# Tuning a minibinder against ClpA, round by round

A leucine at the end of a helix, with alanines just before it and a loop just after, is the landmark of this site on ClpA, the ATP-binding subunit of the ATP-dependent Clp protease from Actinomycetes. The structures and outcomes below are all model predictions, untested by experiment.

Target sequence: MAARTRTGLGQVYLDASTEALLRGDRKVGTEHVLLALLRDEGSAPARALGTGAGVDLASARRALEHLDGQALAALGITPHSPGPVLPGRASDRLSLTPAAKAVFKGLRAEAGKESIGLGHVLRGLLNRTRPDPVCALLDALDVDRDAIRARLEEQTR

Starting minibinder (93 residues): DLRKRIRENLKELGLELDKEELIQILLVLARKRGTLADEFSDDAVEEIKEFLLEIINEFADDLSPEDYEELMSDFDDDDDDDDDDFFDEDDDQ

Each round mutated the current lead, the best design so far. Mutations always refer to the binder, and target residues are labelled as the target's or ClpA's.

## Round 1: I6E/E20V/V28K/F87Y

I6E/E20V/V28K/F87Y vs. the starting design, in predicted binding: advantage to the starting design. The variant had no reliable bound structure. In the original, I6 grazed target L75, E20 paired with target R130, V28 lay against target D68 and A71, and F87 met target Y13 and F104. New charges at two hydrophobic positions may have hurt, as may the lost ion pair.

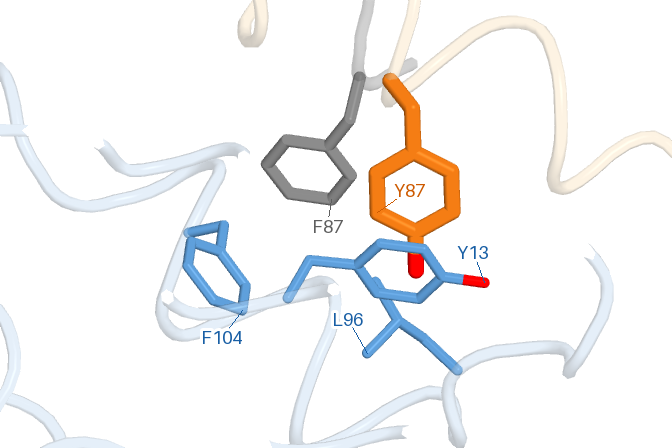
F87Y beside target Y13, L96 and F104, with the old side chain gray, the new one orange and target residues blue. Only one of the repeated predictions is pictured each time, with dashes for its possible hydrogen bonds; the text counts only contacts that most of the models share.

## Round 2: I6M/E39Q

The model suggested that I6M/E39Q greatly enhanced recognition of ClpA, and this variant became the current lead. In helix 1, the longer, flexible M6 settled against target L75 and I77, where isoleucine had only brushed L75. In helix 2, Q39 kept the contact with target H80 without the glutamate's charge. Fuller hydrophobic packing is a plausible cause, though the two mutations were never separated.

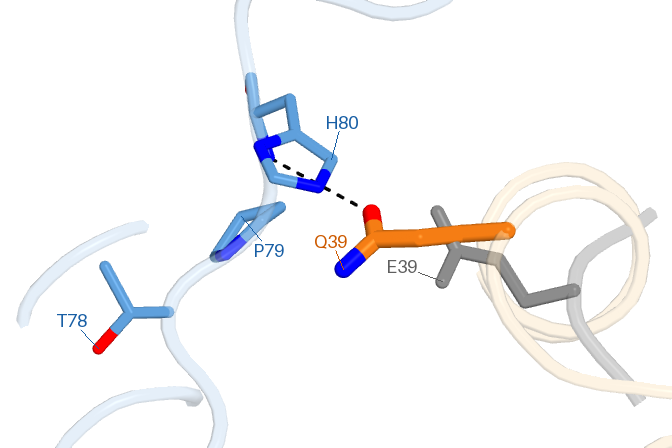
E39Q beside target T78, P79 and H80.

## Round 3: N9R/F87Q

I'd call N9R/F87Q a heavy loser for predicted binding. R9 hydrogen-bonded to the backbone of target A74 but gave up the asparagine's contact with target G76. In the binder's tail, F87 had covered target L9, G10, Y13 and F104, whereas Q87 found no lasting partner. A polar amide probably could not replace a ring on that largely nonpolar patch.

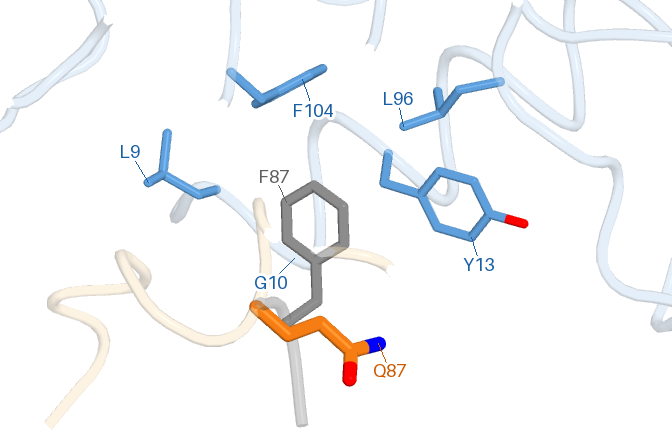
F87Q with target L9, G10, Y13, L96 and F104.

## Round 4: R31D/K32L

Against the current lead, R31D/K32L was at a large predicted disadvantage. No dependable complex emerged. In helix 2, R31 had formed salt bridges with target D25, E31 and D68, and K32 with target D25 and D68. Facing this acidic cluster, an aspartate would likely be repelled, and a leucine offered no countercharge.

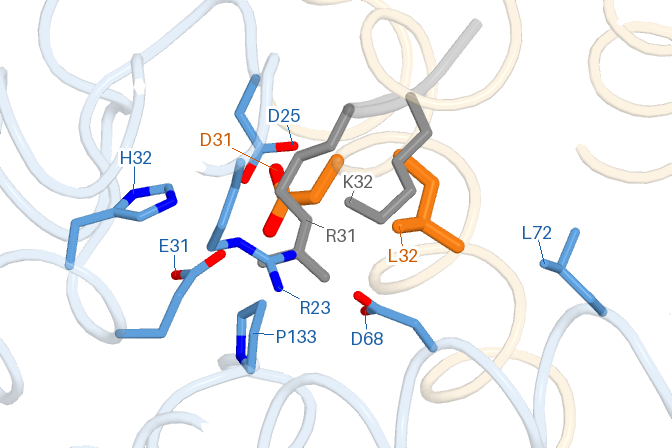
R31D/K32L amid target R23, D25, E31 and D68.

## Round 5: I25G/F86I

According to the model, I25G/F86I severely hindered recognition. The variant could not be placed on ClpA with confidence. I25 had rested on target A71, A74 and L75, and F86 on target L96, F104 and K105. Glycine removed a hydrophobic side chain and may also have loosened helix 2, while isoleucine removed a ring from the tail.

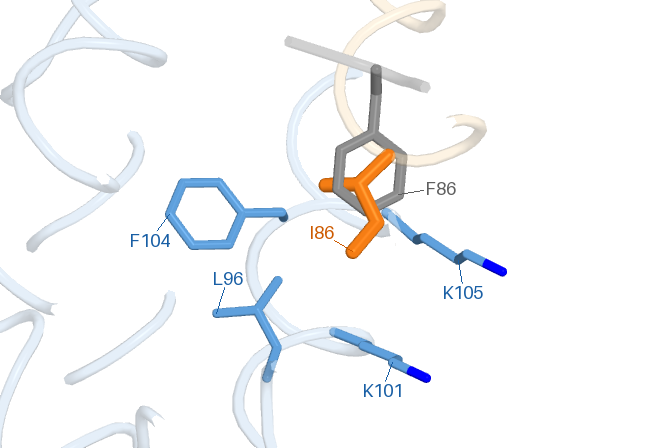
F86I near target L96, K101, F104 and K105.

## Round 6: A30N/F51L

I'd rate A30N/F51L a loser in the predictions. Position 30 only skimmed target R26 with either side chain. F51, in helix 3, had reached target L75, but the smaller leucine made no stable contact. Thinner packing around that target residue seemed the likelier explanation.

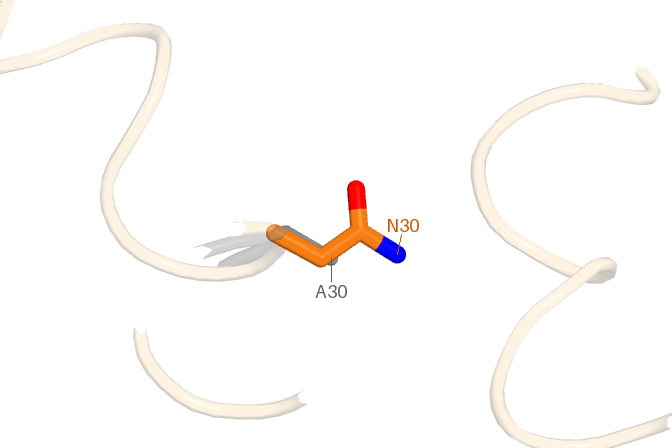
A30N, with no target residue close enough to draw.

## Round 7: L29V/D83Y

L29V/D83Y vs. the current lead: the predicted advantage stayed with the lead. V29 still touched target L75 and added target L72. In the tail, Y83 lay against target Y13, R93 and L96, but forfeited the aspartate's salt bridge with target K101 and hydrogen bond to the target L96 backbone. The new packing may not have repaid those losses, or valine may have suited helix 2 less well.

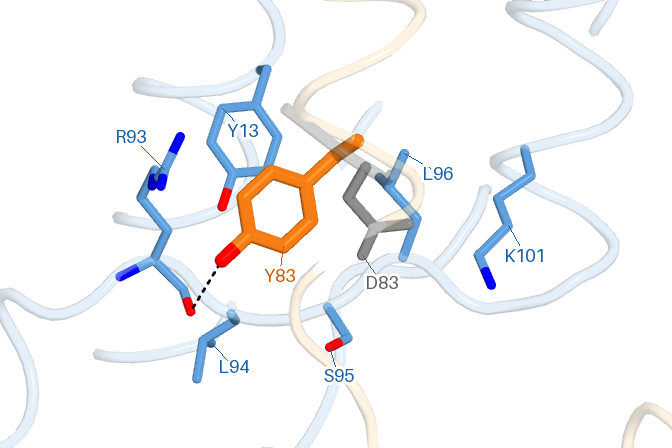
D83Y among target Y13, R93, L96 and K101.

## Round 8: L27Y/E69K

Our model indicated that L27Y/E69K hindered recognition. Y27 kept the leucine's contact with target P133 and added target P131, while position 69, in helix 4, stayed against target P98. A few contacts faded elsewhere, including binder L36 with target L72, but those at the mutated positions did not explain the decline.

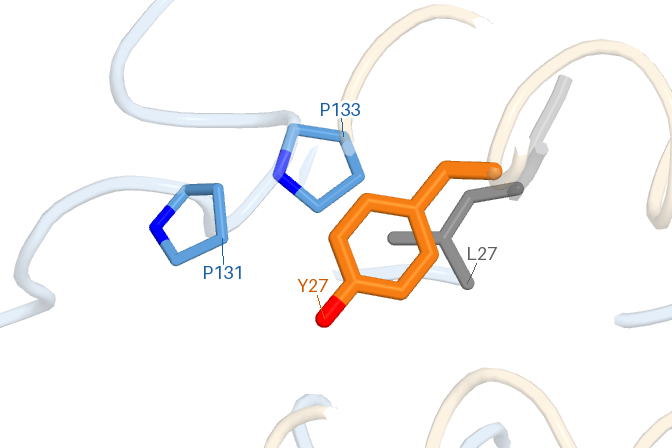
L27Y beside target P131 and P133.

## Round 9: Q24M/F51Y

I'd judge Q24M/F51Y a loser by a wide margin for modelled binding. M24 nestled against target P131 and P133, improving on the glutamine's glancing contact. Y51, however, lost hold of target L75, and binder I25 parted from target A74. With round 6, this hinted that position 51 suited phenylalanine, although neither replacement was tried alone.

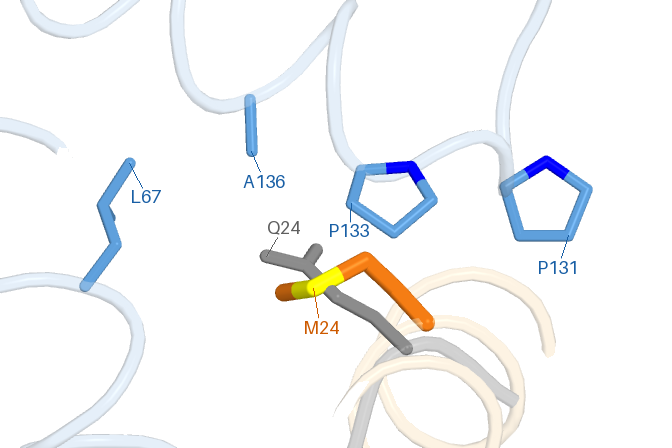
Q24M near target L67, P131, P133 and A136.

## Round 10: R5A/D79G

R5A/D79G vs. the current lead, in computed binding: roughly a tie, so the lead was kept. Position 5 remained at the fringe of target L75. G79 surrendered the aspartate's salt bridges with target K27 and K101 and merely grazed target S95. Such ion pairs from a presumably mobile loop may have been worth little.

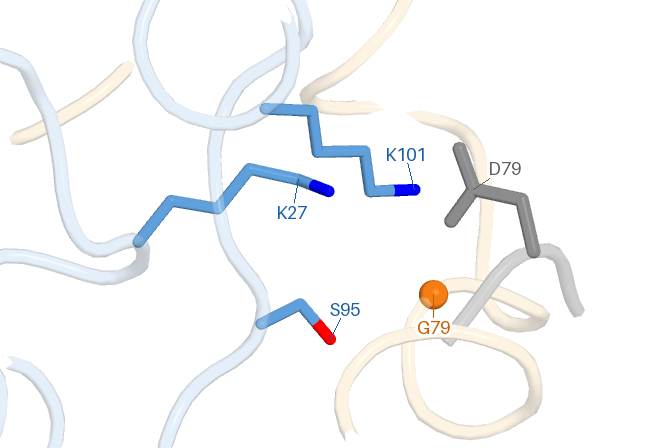
D79G with target K27, S95 and K101.

## Round 11: N9L/E66I

The model suggested that N9L/E66I strongly hindered recognition. Binder L9 stayed on target L75 but, like arginine earlier, missed target G76, and binder M6 lost target I77. In helix 4, I66 could not replace the glutamate's salt bridge with target R128 and made no persistent contact. Either change could have been costly.

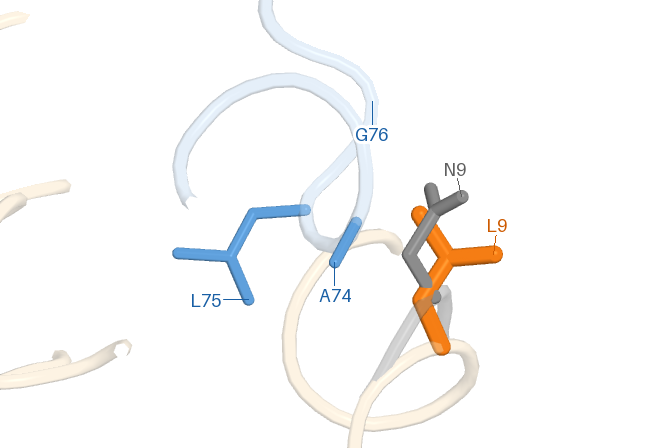
N9L beside target A74, L75 and G76.

## Round 12: R5L/F86R

I'd call R5L/F86R about neutral for predicted binding, and the current lead stood. L5 stayed peripheral. R86 abandoned the ring's contacts and sat near the like-charged target R93, while binder D83 lost its partners. That tolerance suggested F86 and D83 were dispensable, casting more suspicion on I25G in round 5 and L29V in round 7.

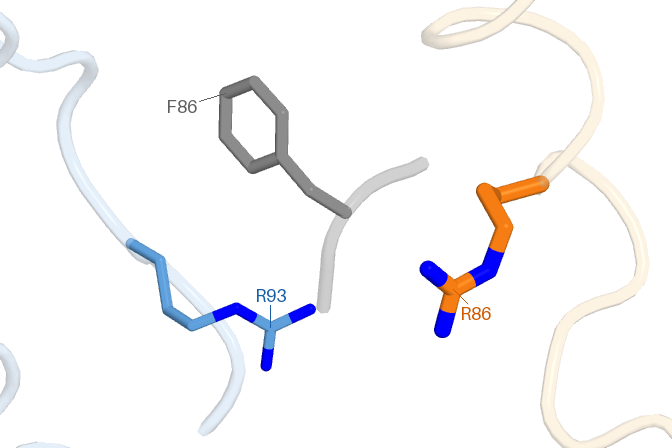
F86R near target R93, with the old binder laid onto the new pose.

## Round 13: I23S/K32H

In the predicted contest between I23S/K32H and the current lead, the lead won by far. The model found no convincing binding arrangement. Serine removed most of the side chain that had met target P131. Histidine, shorter than lysine and mostly uncharged, was unlikely to preserve the salt bridges with target D25 and D68 or the hydrogen bond to the target R23 backbone.

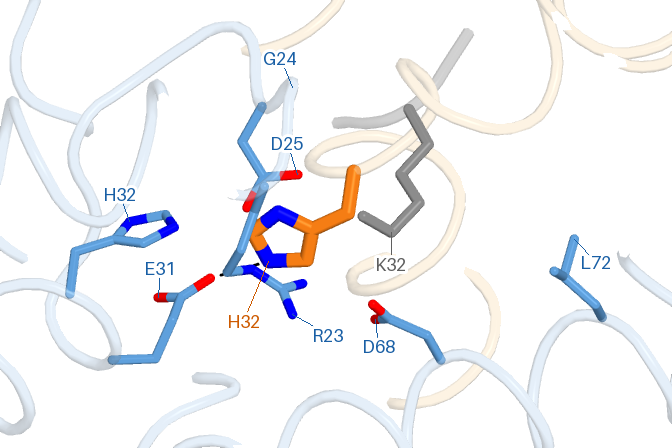
K32H among target R23, D25, E31 and D68.

## Round 14: L13N/E20N/Q24E/D78E

Our model indicated that L13N/E20N/Q24E/D78E enhanced recognition, making this variant the current lead. N13 traded packing on target A74 for a hydrogen bond to its backbone. N20 retained contact with target R130 and P131, while E24 and the unchanged binder D18 both gained salt bridges with that arginine. Position 78 stayed unengaged. Better-placed acids may have helped, but no single mutation could be credited.

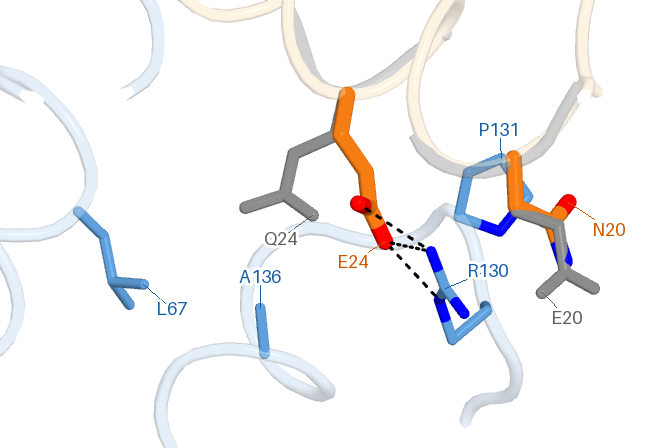
Q24E and E20N near target L67, R130, P131 and A136.

## Round 15: R31K/G34D

I'd call R31K/G34D a winner for predicted binding, and it took over as the current lead. K31 preserved the backbone hydrogen bond with target R26 and restored salt bridges to target D25, E31 and D68, which R31 no longer made in the preceding lead. D34 formed an ion pair with target R26, which glycine had scarcely reached. Both changes plausibly improved charge matching.

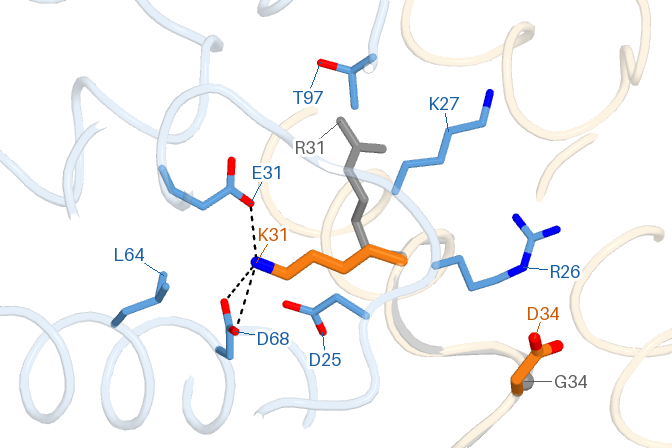
R31K/G34D with target D25, R26, E31 and D68.

## Round 16: D76K/D77G

D76K/D77G vs. the current lead: essentially a predicted tie, so these mutations were not kept. Neither tail position engaged ClpA consistently, before or after. Binder S73 and D74 gained polar contacts with target K27, without evident benefit.

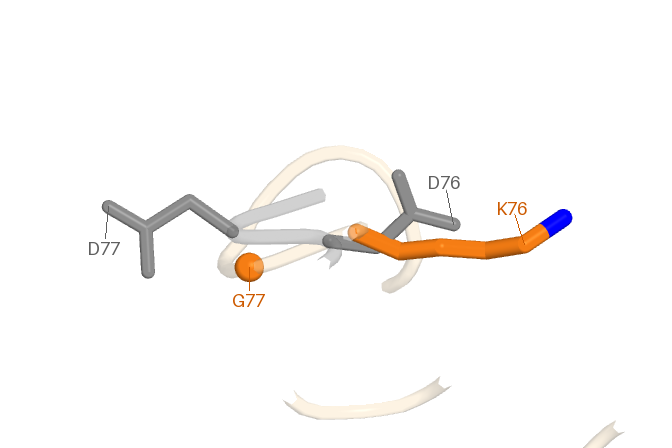
D77G and D76K, with no target residue close enough to draw.

## What the predictions favor

The best design came from round 15 and carried I6M/L13N/E20N/Q24E/R31K/G34D/E39Q/D78E. Its modelled interface was confident, and its predicted binding far exceeded that of the start.

Final sequence: DLRKRMRENLKENGLELDKNELIEILLVLAKKRDTLADQFSDDAVEEIKEFLLEIINEFADDLSPEDYEELMSDFDDEDDDDDDDFFDEDDDQ

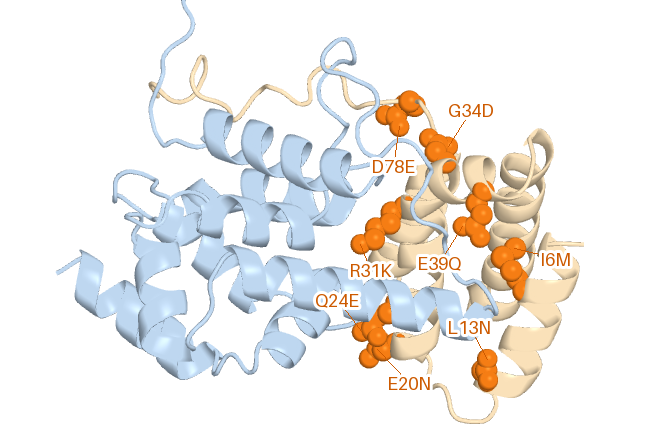
The final complex, with the target pale blue, the binder pale orange and side chains that differ from the start as orange spheres.

Because mutations always came in groups, each preference is an inference. The predictions favored a hydrophobic cradle around target L75 and its neighbours, built from binder M6, L10, I25, V28, L29 and F51 and edged by N9 and N13. They also favored nonpolar I23 and L27 on target P131 and P133, and the ring of F87 on target Y13 and F104.

Charges fared best when matched locally: lysines at binder positions 31 and 32 for target D25, E31 and D68, and acids at 18 and 24 for target R130, at 34 for target R26 and at 66 for target R128. Binder positions 5, 76 to 79 and 86 appeared tolerant. The changes to avoid, on these predictions, were shrinking or adding polarity to the cradle's hydrophobic residues, removing the positive charge at 31 or 32, and replacing N9 or F87.